Mutating a minibinder against a seahorse DNA polymerase III subunit epsilon-like protein

The target is a DNA polymerase III subunit epsilon-like protein from Hippocampus, and the sequence used may be just one domain of it.

Target sequence: MHDFAMVFFDLETTGLDTRGCHIIQLGAVCGNQTFNAYIVPQRPITQRAYEVNGFYVADDILYRRKKAKPTVTINRALTNFFRFLRSLERPVCLAAHNANSFHVRILTRLLWRFHYFWKFRRVVHFYLDTLQVSRKINPGGSHKLKDLVGKDYDAHNGLEDAKVLQGLWKRWALNDRDVQNFLFEW

Starting binder, a helical protein of 68 residues: MTYEEILAYIRAVAEARGYGNIDFEDYFEAFLKKNDISREELESFSPKDLRIFRDQFLFYLAEDLAAR

Here is the predicted structure of the unmutated complex.
Amino acid sequence: MHDFAMVFFDLETTGLDTRGCHIIQLGAVCGNQTFNAYIVPQRPITQRAYEVNGFYVADDILYRRKKAKPTVTINRALTNFFRFLRSLERPVCLAAHNANSFHVRILTRLLWRFHYFWKFRRVVHFYLDTLQVSRKINPGGSHKLKDLVGKDYDAHNGLEDAKVLQGLWKRWALNDRDVQNFLFEW
Amino acid sequence: MTYEEILAYIRAVAEARGYGNIDFEDYFEAFLKKNDISREELESFSPKDLRIFRDQFLFYLAEDLAAR
Repeated sequence: MHDFAMVFFDLETTGLDTRGCHIIQLGAVCGNQTFNAYIVPQRPITQRAYEVNGFYVADDILYRRKKAKPTVTINRALTNFFRFLRSLERPVCLAAHNANSFHVRILTRLLWRFHYFWKFRRVVHFYLDTLQVSRKINPGGSHKLKDLVGKDYDAHNGLEDAKVLQGLWKRWALNDRDVQNFLFEW
Repeated sequence: MTYEEILAYIRAVAEARGYGNIDFEDYFEAFLKKNDISREELESFSPKDLRIFRDQFLFYLAEDLAAR
């Protein structure tokens, strides 16, 4: 009997530097419940990031692939994400593909900066990195999310990445002991 | 640890880093309020959580003092 909710999330960011980049999109899913927020970042989006995720800013409007996206402030996004996590009414495990070296580092830095770290820590008890899981259970294969999923989807869309990651996790069907071995605390 | 023991511990660390001549309790209480941490909750922190809190508070303190 697991006493936590597994929430899959994905960040789209302004760049690859986990110490300096900012969040453009936060997507998350738990079962049929989803969260999605777009943020006009406080850092320029690098050319490399634009080439990967399709986000750019023109006249203070966030676009992805030429379609304008309604945005909120980072404070509003974190407040609303906190409320989403609280609404699950269970302790949370946050899971992402490359969580340990990328997503969690970025998220926790911004939680510190915007004074949400302790609010989140009361709810988020564990983290899990599905890239580390993939490497353990399928050594020698590709570990890119797109290759593991094996079908076309809107890659580098934070909500869609989170949804396909949840599907992959369900397909892996790890037993409780294996799940426990991959959990980490920040 | 009690609230008073935690305060004394972190004050000693701050003083060792050169932040000893400030209104420490005002900064400490402001940080608790900003992060919505009660005294009861602070007293319940694990050793790991207390070290995280300490480092965050010292960073907060250093940034505010450097800005003056």

The site is a largely helical patch of aromatic and basic residues. The target's Arg109, Trp112, Arg113, Phe117, Trp118, Arg121 and Arg122 lie in helices, while its His115, Glu185 and Trp186 lie in loops. All structures and binding outcomes here are computed, and none is measured. Each design is compared with the parent sequence, the best one found up to that point. Mutations always refer to the binder.

Design 1. Ile37Ala changes a residue in the loop between binder helices 2 and 3 that rests against the target's Trp118. Predicted binding is much weaker. The variant has no reliable bound structure, so its contacts are unknown. A methyl group probably cannot cover the indole ring as the larger isoleucine does. The parent sequence stays.

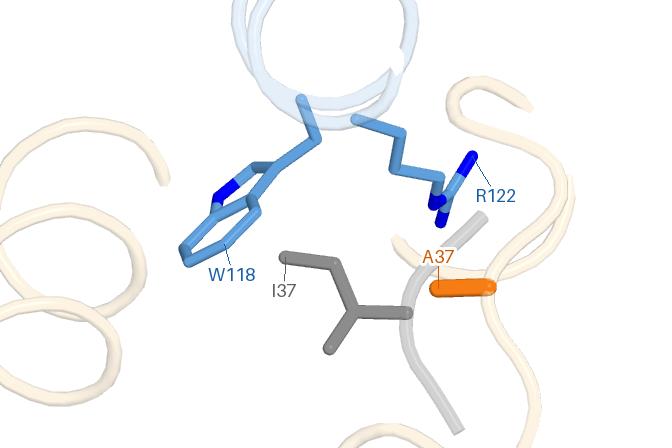
Ile37Ala near target Trp118 and Arg122, with the old side chain gray, the new one orange and target residues blue. Each close-up shows one of several predicted models, with close polar atoms joined by dashes; the discussion ignores those that don't recur across predictions.

Design 2. Glu41Lys and Ile52Thr are made together. Glu41, in helix 3, forms a salt bridge with target Arg122, and Ile52, in helix 4, lies against target Phe117, Trp118 and Trp186. The pair is predicted to destabilize the complex greatly and is dropped. No dependable binding geometry emerges. Lysine could repel the arginine, and threonine offers the aromatic rings less nonpolar surface, but the two effects cannot be separated.

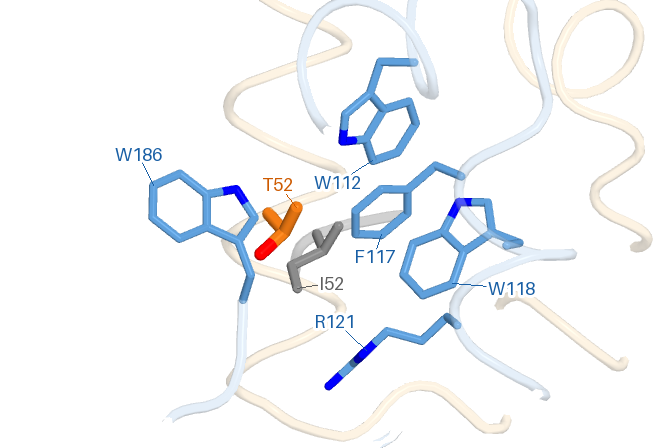
Ile52Thr with target Trp112, Phe117, Trp118, Arg121 and Trp186.

Design 3. Glu41Asn puts a shorter, neutral amide in place of the acid that pairs with target Arg122. Predicted affinity falls sharply. Asn41 only grazes the arginine, and a new contact between binder Asp36 and target Lys119 does not compensate. With the preceding design, this suggests that position 41 needs the negative charge, and perhaps the reach, of glutamate, which is retained.

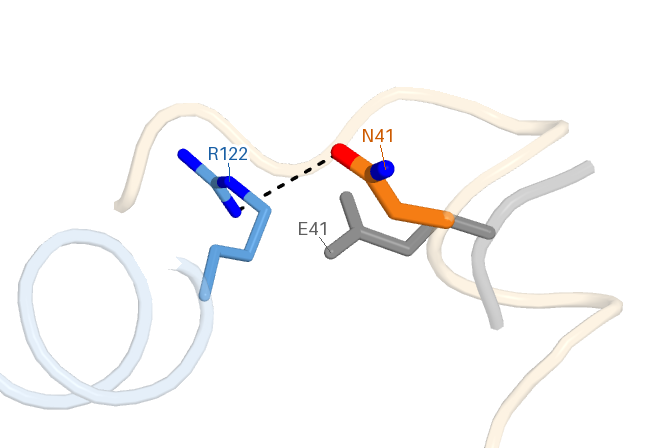
Glu41Asn beside target Arg122.

Design 4. Asn35Arg alters a helix 2 residue that touches target Trp118. The result is a large predicted loss. Arg35 contacts target Trp112 instead and hydrogen bonds to its backbone. Leaving Trp118, or bringing positive charge to an arginine-rich surface, may cost more than the new bond returns. Asn35 stays.

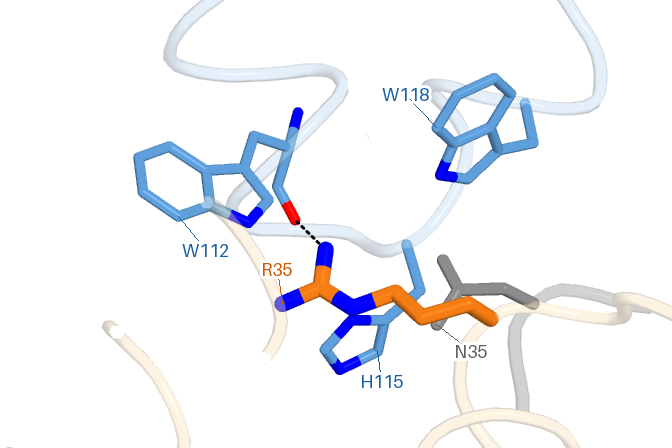
Asn35Arg with target Trp112, His115 and Trp118.

Design 5. Phe45Asp replaces an aromatic ring, in the loop before helix 4, that leans on target Trp118. It is predicted to weaken binding severely, and the binder cannot be placed with confidence. Although an acid might seem to suit this basic site, the local neighbor is an indole, and a small charged group is probably a poor substitute for a ring there. The mutation is discarded.

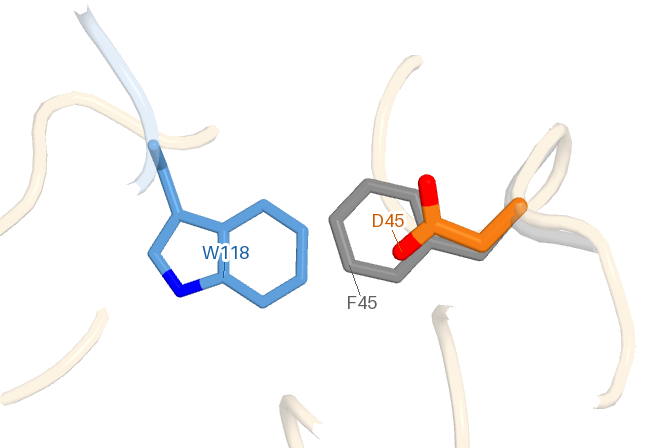
Phe45Asp, overlaid on the parent's pose, beside target Trp118.

Design 6. Lys34Ile puts a branched hydrophobic residue in helix 2, where lysine lies against target His115. Predicted binding is far weaker, with no trustworthy structure of the complex. The single original contact does little to explain so large an effect. Isoleucine may lack the necessary reach, or its branching may disturb the end of the helix. The parent sequence is unchanged.

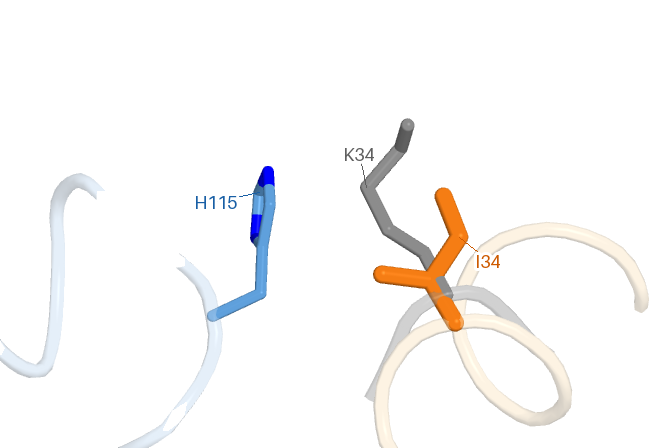
Lys34Ile next to target His115.

Design 7. Lys34Gln and Phe45Arg together change the residues that meet target His115 and Trp118, respectively. Predicted affinity falls steeply, and the binding mode is unresolved. Arginine, like aspartate earlier, puts a charge where a nonpolar ring was, which may be the cause. Position 34 has also proved sensitive, however, so neither mutation can be singled out. Neither is kept.

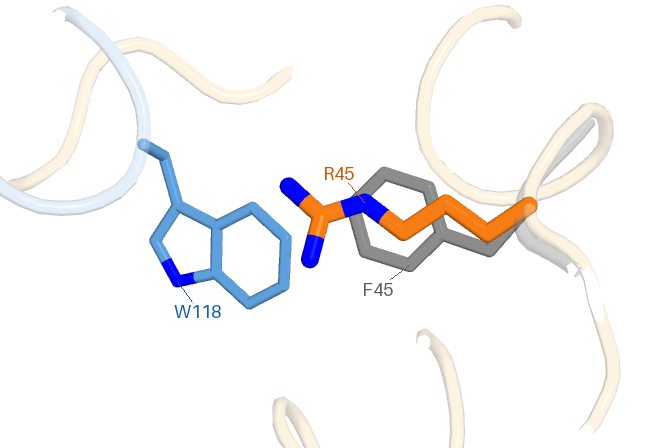
Phe45Arg, overlaid on the parent's pose, beside target Trp118.

Design 8. Phe45Tyr is combined with Asp49Tyr. Phe45 contacts target Trp118, while Asp49, in helix 4, touches both Trp118 and Arg121 of the target and forms a salt bridge with the latter. This gives a large predicted loss and no credible bound arrangement. Tyr49 cannot form the salt bridge and adds bulk, and even the extra hydroxyl on Tyr45 might crowd the tryptophan. Their separate effects are unknown, and both are dropped.

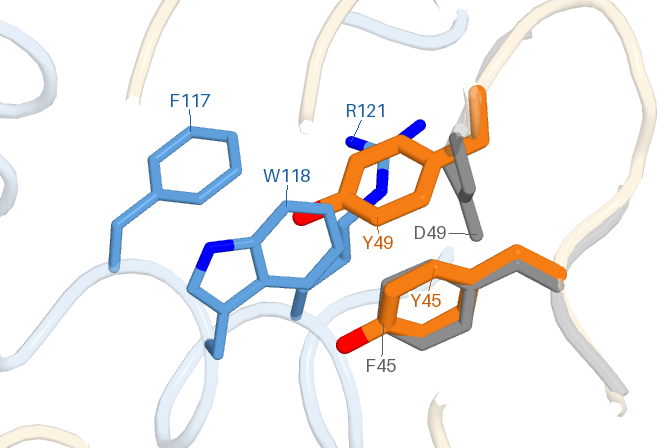
Asp49Tyr and Phe45Tyr, overlaid on the parent's pose, with target Phe117, Trp118 and Arg121.

Design 9. Asp26Leu changes a helix 2 residue that has no persistent contact with the target. Predicted binding is stronger. Leu26 also stays clear of the target, but contacts shift elsewhere. Binder Phe31 meets target His115, binder Phe59 meets target Arg113, and binder Gln56 gains a hydrogen bond to the target's Trp112 backbone while losing its packing against Trp118. The effect appears indirect: leucine favors helices more than aspartate does and may adjust how the binder's helices sit. This design becomes the parent sequence.

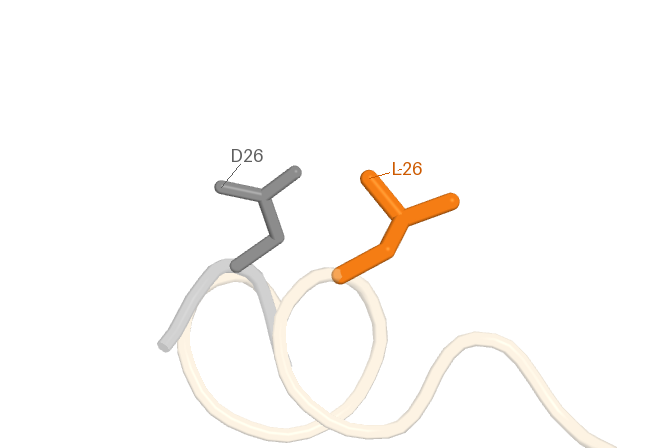
Asp26Leu, with no target residue close enough to be drawn.

Design 10. Phe53Leu and Gln56His both lie in helix 4. Phe53 touches target Trp118, and Gln56 rests on target Trp112 and hydrogen bonds to its backbone and to Trp118. The pair is predicted to stabilize the complex. Leu53 and His56 preserve these interactions. Binder Phe59 now reaches target Arg109, while binder Phe31 leaves target His115 and binder Lys48 loses its hydrogen bond to the target's Trp186 backbone. Keeping one position hydrophobic and the other able to hydrogen bond may let the helix settle more closely, though neither mutation can be credited alone. Both join Leu26 in the new parent sequence.

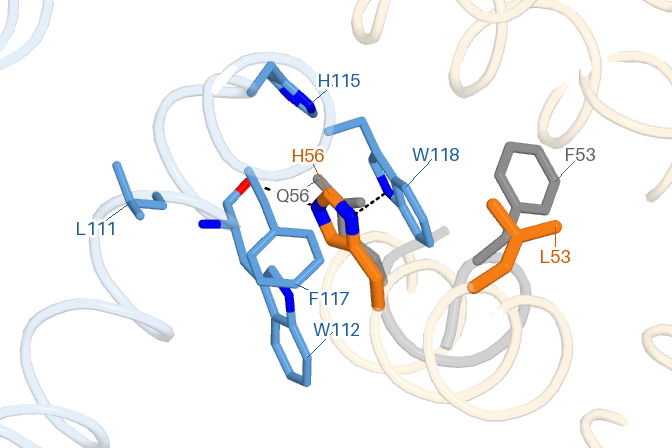
Gln56His and Phe53Leu with target Leu111, Trp112, His115, Phe117 and Trp118.

Design 11. Asp64Ser removes a charge late in helix 4, at a position without lasting target contact. Predicted affinity is about the same. Serine makes no regular contact either, so this charge seems to contribute little. The parent sequence stands.

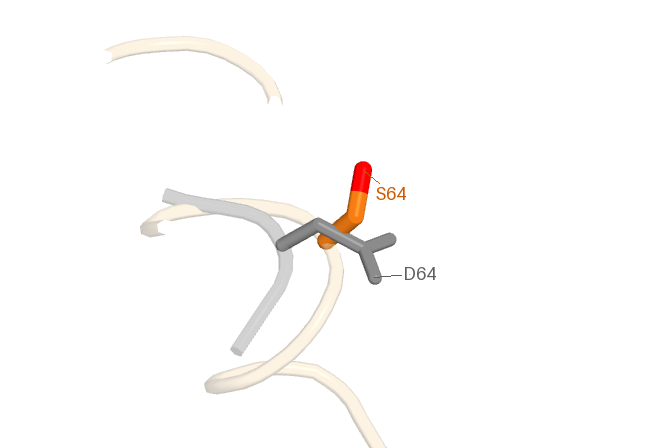
Asp64Ser, with no target residue near enough to show.

Design 12. Lys33Arg in helix 2 accompanies Glu40Ala in helix 3, and neither original residue consistently touches the target. There is essentially no predicted change. The new side chains also remain off the interface, which probably explains the tolerance despite their being next in sequence to the sensitive Lys34 and Glu41. They are not carried forward.

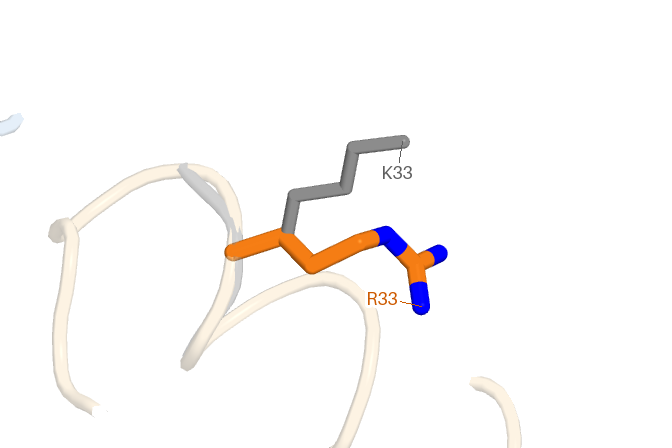
Lys33Arg, with no target residue within drawing range.

Design 13. His56Asn changes the residue that lies on target Trp112 and hydrogen bonds to its backbone and to target Trp118. Predicted binding holds roughly steady. Asn56 loses the backbone bond but keeps the Trp112 contact and the bond to Trp118. The backbone bond thus appears dispensable, as does the imidazole ring. His56 remains in the parent sequence.

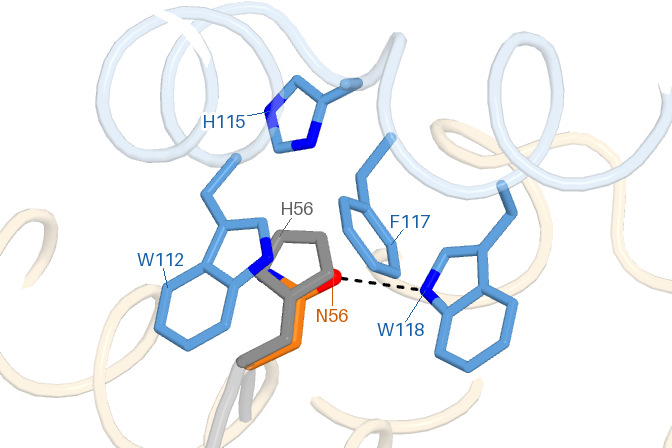
His56Asn with target Trp112, His115, Phe117 and Trp118.

Design 14. Tyr60Val shrinks a helix 4 residue that sits against target His115 in the parent sequence. The complex is predicted to be about as stable as before. Valine still touches the histidine, suggesting that a modest nonpolar surface is sufficient here. The mutation is not adopted.

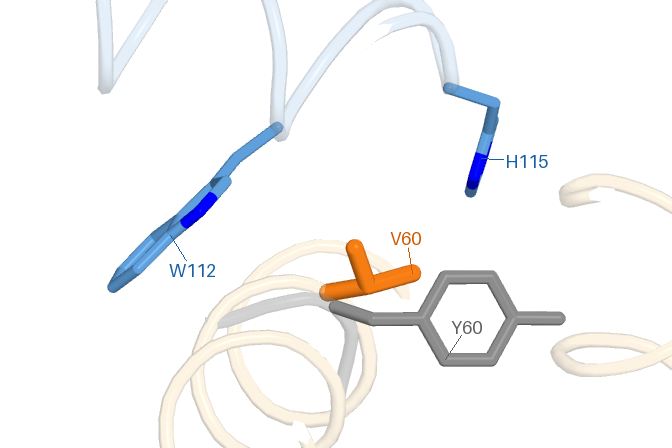
Tyr60Val near target Trp112 and His115.

Design 15. Asp36Lys reverses the charge of a loop residue whose backbone hydrogen bonds to target Arg122, and Arg68Gln changes the last residue, which has no stable target contact. Predicted affinity scarcely moves. Lys36 keeps the hydrogen bond, presumably because it comes from the main chain, and Gln68 stays off the interface. The parent sequence is retained.

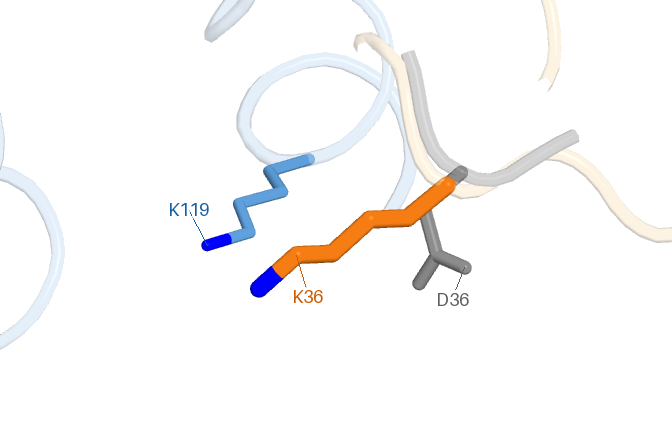
Asp36Lys beside target Lys119.

The best sequence overall is design 10, which carries Asp26Leu, Phe53Leu and Gln56His. Its predicted binding is much stronger than that of the starting binder, and its interface is modelled with confidence.

Final sequence: MTYEEILAYIRAVAEARGYGNIDFELYFEAFLKKNDISREELESFSPKDLRILRDHFLFYLAEDLAAR

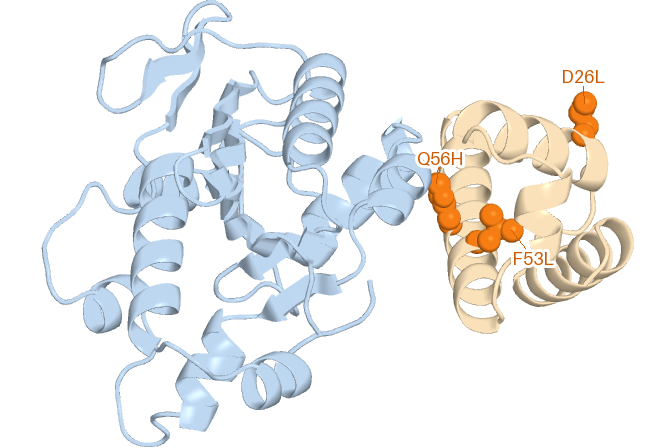
The final complex, with the target pale blue, the binder pale orange and side chains that differ from the start as orange spheres.

The predictions favor a binder that surrounds the target's Trp118 with hydrophobic side chains: Ile37, Phe45, Ile52 and Leu53. Binder Asn35 adds to this cover and hydrogen bonds to target His115, which binder Lys34 also touches. Position 56 suits a polar residue, such as histidine or asparagine, that can lie against target Trp112 and hydrogen bond to Trp118, while position 60 accepts tyrosine or valine. Away from the interface, leucine is favored over aspartate at position 26.

Around this core, binder acids meet target arginines: Glu41 with Arg122, Asp49 with Arg121 and Glu63 with Arg113. Only Glu41 is tested in isolation. Binder Phe59, never mutated, spans target Arg109, Trp112 and Arg113. The predictions argue against shrinking Ile37, putting a charge at position 45, removing the acid at 41, or placing isoleucine at 34 or arginine at 35. They are more forgiving at positions 33, 36, 40, 64 and 68, whose side chains appear to contribute little to the interface.